# Fitting a minibinder to a bacterial transcriptional repressor

A binder for this site had to cover exposed hydrophobic side chains while accommodating the charged groups right beside them. The target, a transcriptional repressor from Bdellovibrionota (possibly a single domain of it), presented this mixed surface across helices, strands and loops.

Target sequence: MAMGKNCGHEHLTEAAAKDLLTEKGLNRTKVKIKILQILSESQKPLSVPEIHGKLDETCDVSTVFRSITQYKEKHLVHEVNLDEGFFRYELVQDKHDHHDHHHHHHHHVRCRVCGDIQSIEHCDLGPFEKAIAKLGFKDMEHRLEFTGVCSKCSKS

Starting minibinder, 63 residues: MKKEDKKFYDKLIKKADNDEELREDVKEFIKDHGGAEFAEYMLKVLKEQNPELKREVIELLSQ

All structures and changes in binding described here were predicted by computer, and none was measured at the bench. A script made each candidate from the incumbent, the best design so far, and changes were discarded unless the candidate took its place.

## Helices 1 and 2 against the target's helical face

The first candidate carried E4Q, at a position in binder helix 1 that made no lasting contact with the target. Predicted affinity stayed about the same. The glutamine did not engage the target either, which suggested that this charge mattered little.

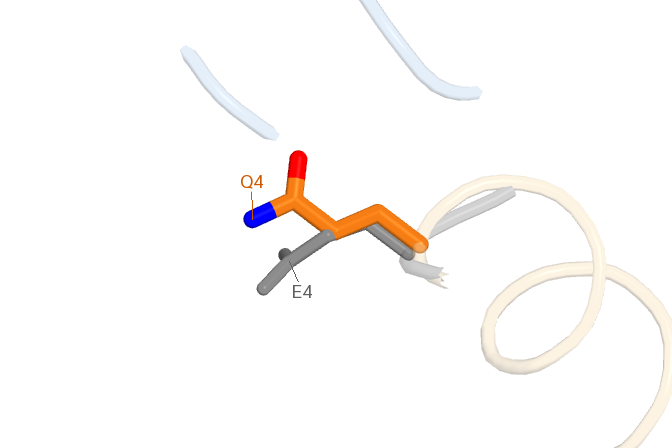
E4Q, with the old side chain in gray and the new in orange; target residues, blue in close-ups, are too distant to appear here. Each close-up shows one of several predicted models, with close polar atoms joined by dashes; the text follows the consensus of the predictions, so the two can differ.

F8L replaced a helix 1 phenylalanine that nestled among target V48, P49, H52 and V61. The candidate was expected to be a far weaker binder. It could not be placed reliably on the target. Leucine kept the hydrophobic character, so the site probably needed the ring's size and flat shape as well.

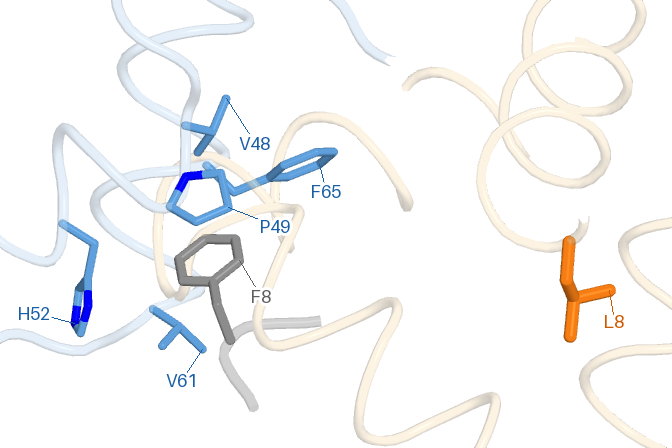
F8L, overlaid on the incumbent's pose, among target V48, P49, H52, V61 and F65.

D19E lengthened an acidic residue in the loop after helix 1, where the aspartate formed a salt bridge with target R66. Predicted affinity fell sharply, and no dependable bound arrangement emerged. Since the charge was preserved, the extra methylene may have upset the geometry of the bridge or of the loop itself.

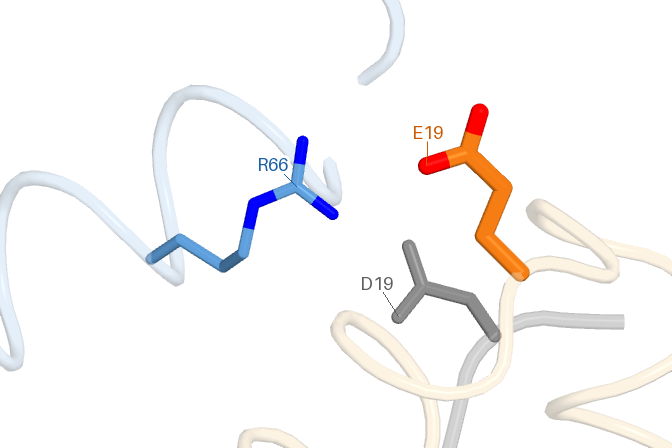
D19E beside target R66.

K15I changed a helix 1 lysine that lay against target D60 and V61 and paired its charge with D60. This was expected to reduce affinity greatly, and the binder's placement became uncertain. Lysine offers both a greasy stem and a charged tip, whereas isoleucine could supply no partner for the target's aspartate, a likely reason for the loss.

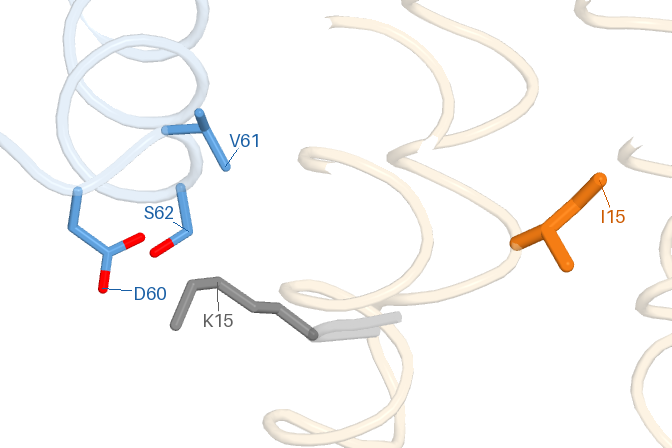
K15I, superimposed on the incumbent's pose, near target D60, V61 and S62.

The next candidate combined L12Y with K15R. Binder L12, in helix 1, rested on target V61, S62 and F65, one turn from the lysine that bridged to D60. Predicted affinity dropped steeply, with no trustworthy complex to inspect. Tyrosine may have crowded the leucine's site, but arginine's different shape could also have contributed.

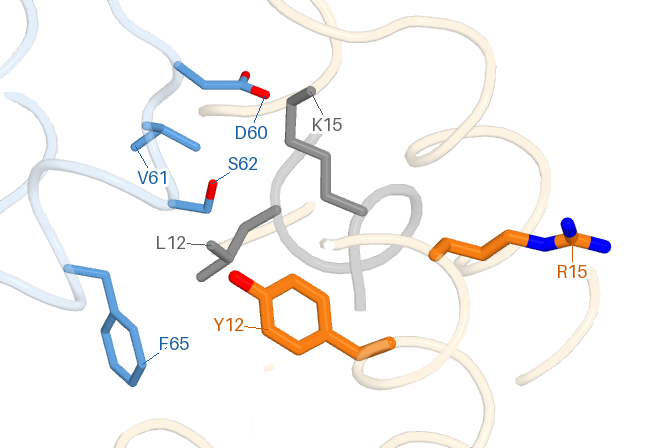
L12Y and K15R with target D60, V61, S62 and F65.

Y9V and L12E altered a helix 1 tyrosine touching target P49 and the leucine over V61, S62 and F65. The pair was expected to make a much weaker binder, and no clear binding mode remained. Burying a carboxylate against valine and phenylalanine would be costly, although the effect of shrinking binder Y9 could not be separated out.

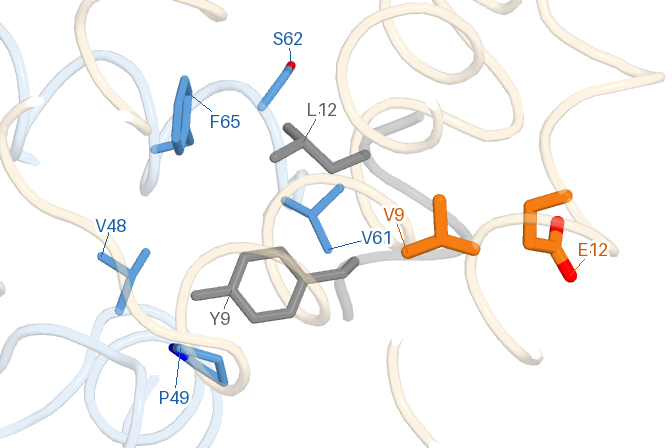
Y9V and L12E, laid onto the incumbent's pose, with target V48, P49, V61, S62 and F65.

In helix 2, L22F changed a leucine that contacted target S62, F65 and R66, while D32F removed an aspartate paired with target K72. Predicted affinity fell a long way, and the complex was too uncertain to interpret. Crowding at binder position 22, loss of the salt bridge, or both could have been responsible.

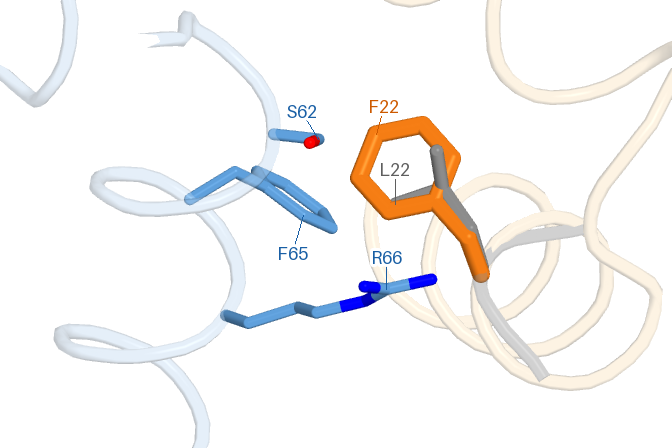
L22F, overlaid on the incumbent's pose, near target S62, F65 and R66.

L12Y and L22I changed both binder leucines that met target S62 and F65. The candidate was expected to bind far more weakly and had no reliable position on the target. The packing may have been sensitive to shape, since tyrosine adds bulk and isoleucine moves a branch next to the backbone.

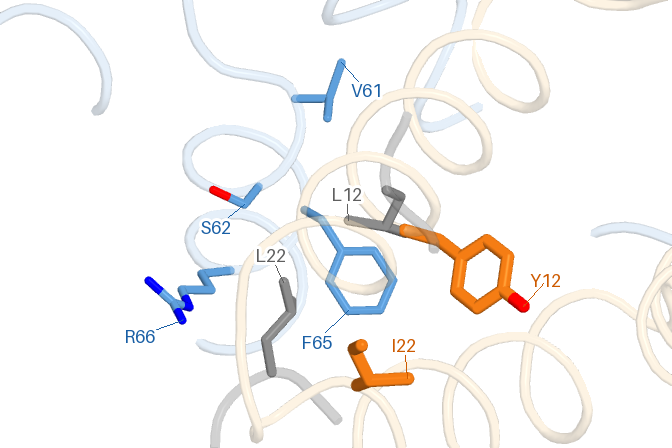
L12Y and L22I, set on the incumbent's pose, with target V61, S62, F65 and R66.

## Helix 2, its flanking loops and their neighbours

G34A and A36Q enlarged two small residues in the loop after helix 2, neither in steady contact with the target. Predicted affinity rose greatly, and this candidate became the incumbent. Binder A34 still made no lasting contact, but Q36 lay against target G85 and F87, and binder E37 gained a backbone-to-backbone hydrogen bond with G85. The longer glutamine plausibly extended the interface onto this target loop, while alanine may have stiffened the binder's turn. Neither change was tried alone.

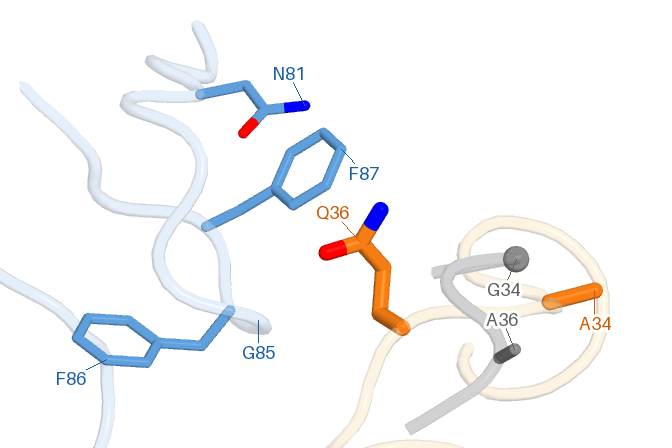
G34A and A36Q near target N81, G85, F86 and F87, with the old binder laid onto the new pose.

L12Y and D19Y put tyrosines in place of the leucine on target V61, S62 and F65 and the aspartate bridged to R66. They were expected to reduce affinity severely, and no credible complex was obtained. Either crowding of the hydrophobic patch or loss of the charge pair might have been enough.

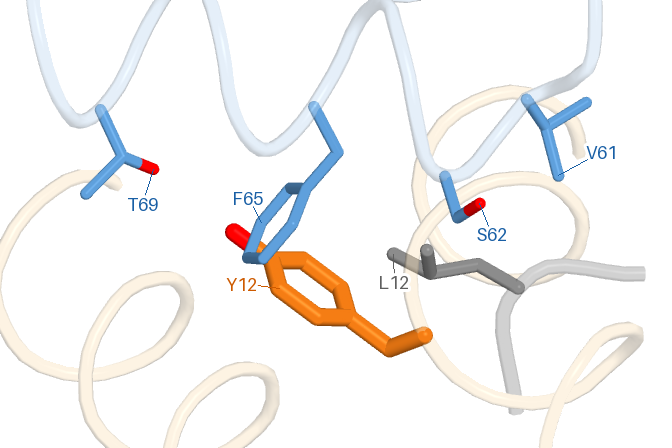
L12Y, superimposed on the incumbent's pose, with target V61, S62, F65 and T69.

D25L and E28R removed two negative charges from helix 2, where D25 grazed target F65 and R66 and E28 had no steady partner. The candidate was expected to be a stronger binder, and both changes were carried forward. Binder L25 only brushed target F65, R66 and T69, and R28 made no persistent contact, so the contacts did not readily explain the gain. Leucine may simply have been a better neighbour for an aromatic ring.

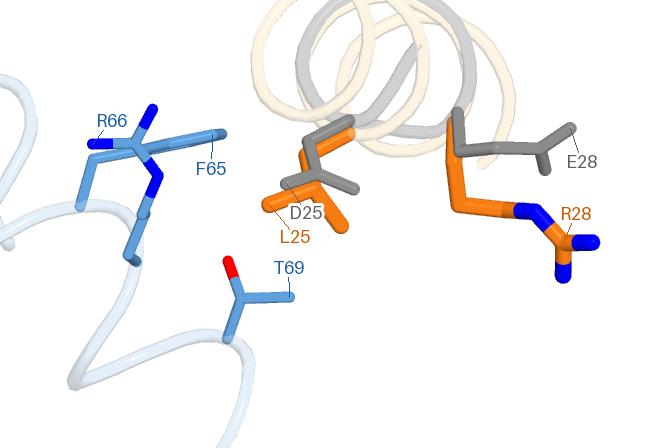
D25L and E28R with target F65, R66 and T69.

F8M replaced the ring among target V48, P49, H52 and V61, and E21Y replaced a helix 2 glutamate that by then formed a salt bridge with target R66. Predicted affinity fell heavily, leaving the binding mode unresolved. Flexible methionine was perhaps a poor substitute for the ring, though the lost charge could also have mattered.

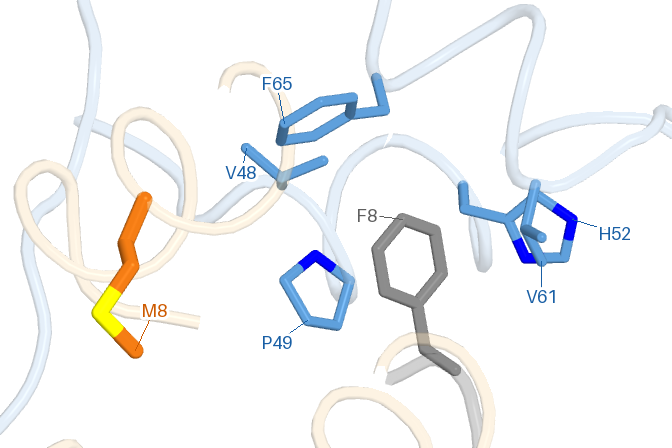
F8M, laid onto the incumbent's pose, among target V48, P49, H52, V61 and F65.

## Helix 3 and the charged rim

F38M changed a helix 3 residue whose side chain leaned on target F86 and whose backbone was hydrogen bonded to that of G85. It was expected to enhance affinity, and the candidate became the incumbent. Methionine kept both interactions. Elsewhere, binder Q36 gained a hydrogen bond to the backbone of target F86, and binder K15 picked up contact with V61. A more pliable side chain may have let this region settle against the target loop.

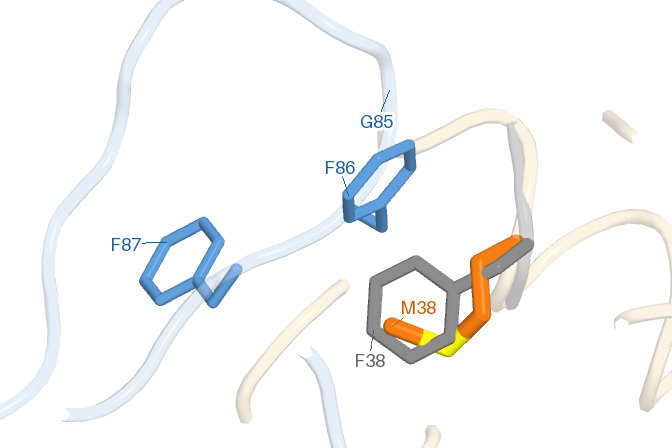
F38M beside target G85, F86 and F87.

E21D shortened a glutamate that now only skimmed target R66, and S62A changed the binder's own S62, a helix 4 residue without steady target contact. Predicted affinity was essentially unchanged, so the incumbent stayed. Binder D21 still skimmed R66 and A62 remained unengaged, consistent with peripheral roles. A new hydrogen bond from binder H33 to target Y89 brought no evident benefit.

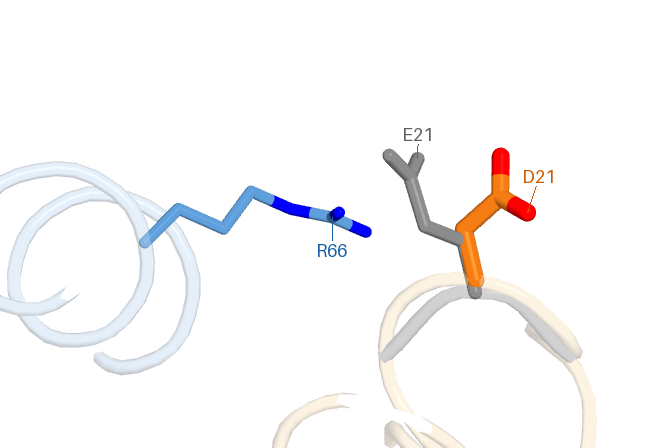
E21D near target R66.

K11E reversed the charge of a helix 1 lysine resting on target V61, and R28H replaced an arginine that, in this incumbent, bridged to target E73. The candidate was expected to be a weaker binder. Binder E11 still touched V61, but H28 had no partner, and Q36 lost its contacts with target G85, F86 and F87. Those losses probably outweighed a salt bridge gained between binder K2 and target E50, though neither change could be blamed alone.

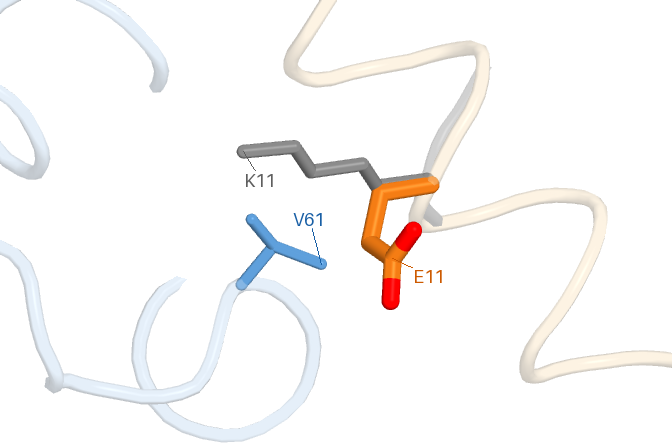
K11E beside target V61.

## The patch around target F65

L12W put tryptophan where leucine had met target V61, S62 and F65. Predicted affinity plunged, and the binder could not be positioned with confidence. This change isolated position 12, supporting the inference that the site suited a compact, nonpolar side chain.

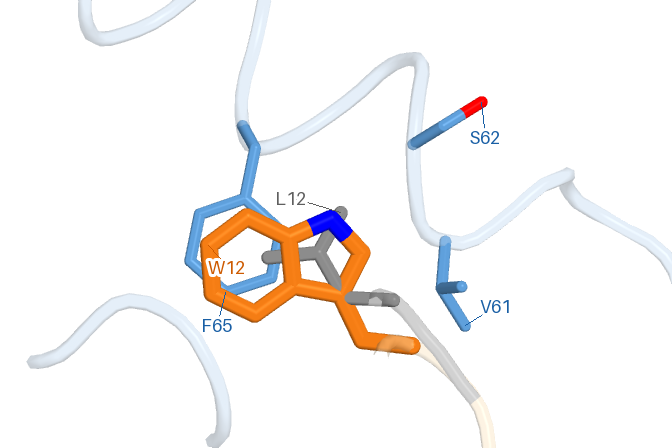
L12W with target V61, S62 and F65.

E21D and L22G shortened the glutamate at the edge of target R66 and removed the leucine side chain lying on S62, F65 and R66. The pair was expected to reduce affinity drastically, and no convincing complex formed. Because E21D had been tolerated earlier, glycine was the likelier cause, as it both removes packing and tends to destabilize helices.

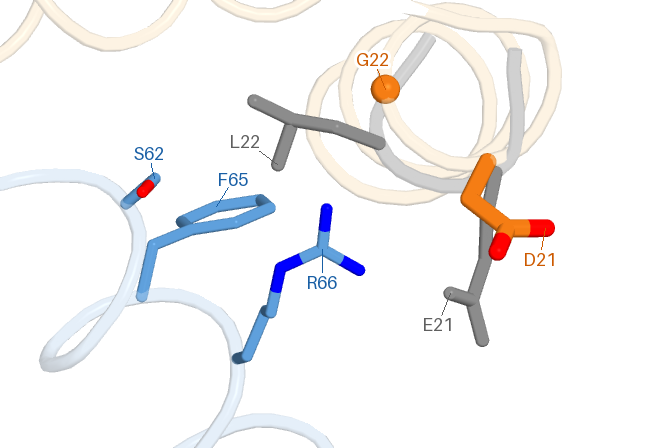
E21D and L22G, overlaid on the incumbent's pose, with target S62, F65 and R66.

F8M and L12F took away the ring among target V48, P49, H52 and V61 and added one where leucine met V61, S62 and F65. The candidate was expected to be a far weaker binder. Binder M8 traded target H52 for F65, and F12 touched only F65. Binder Y9 and L25 also gained contact with F65, and L25 with R66, but K11 left V61, L22 left F65, and D19 lost its bridge to R66. The interface seemed to have shifted into a poorer fit.

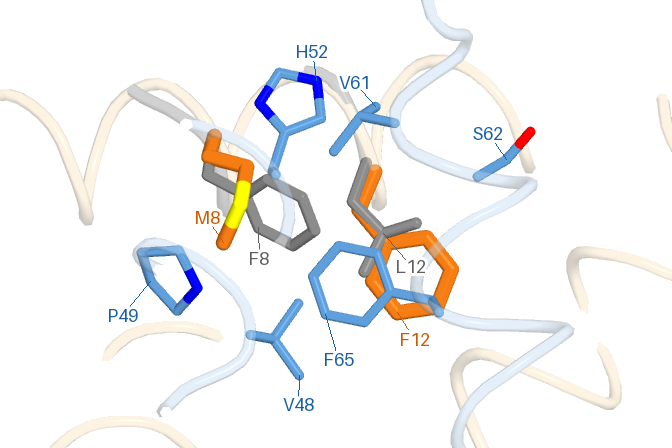
F8M and L12F with target V48, P49, H52, V61, S62 and F65.

## The whole interface

The best design came from the F38M candidate and carried G34A, A36Q, D25L, E28R and F38M. It was expected to be a far stronger binder than the starting design, and its interface was predicted with confidence.

Final sequence: MKKEDKKFYDKLIKKADNDEELRELVKRFIKDHAGQEMAEYMLKVLKEQNPELKREVIELLSQ

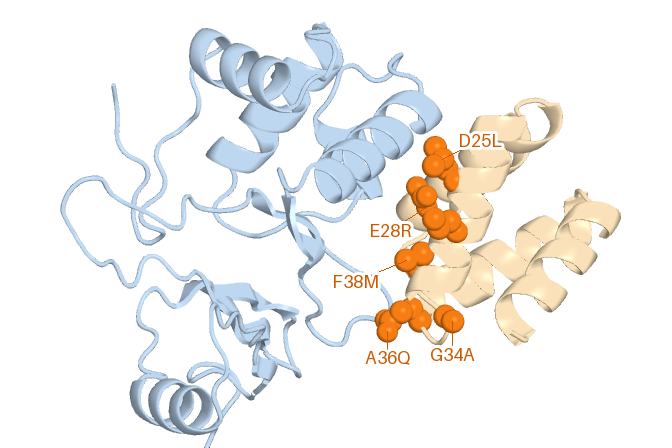
The final complex, with the target pale blue, the binder pale orange and side chains that differ from the start as orange spheres.

The predictions favored a closely fitted hydrophobic centre, with binder F8 among target V48, P49, H52 and V61, and binder L12 and L22 around target F65. Binder V26 and F29 also covered F65 but were never varied. Beside this centre, the favored charge partners were K15 for target D60, a short acidic D19 for R66 and, less certainly, R28 for E73, which arrived together with L25. At the target's G85 to F87 loop, the predictions favored methionine at binder position 38 and the A34 and Q36 pair, in a segment that combined packing with hydrogen bonds to the target backbone.

The predictions argued against losing the ring at binder position 8, adding bulk at 12, making 15 hydrophobic or lengthening 19. Charge at 12 and reshaping 22 also looked unfavorable, though both were tried only alongside other changes. Even conservative changes in and beside the centre were costly, and the predicted gains came from the edges of the interface.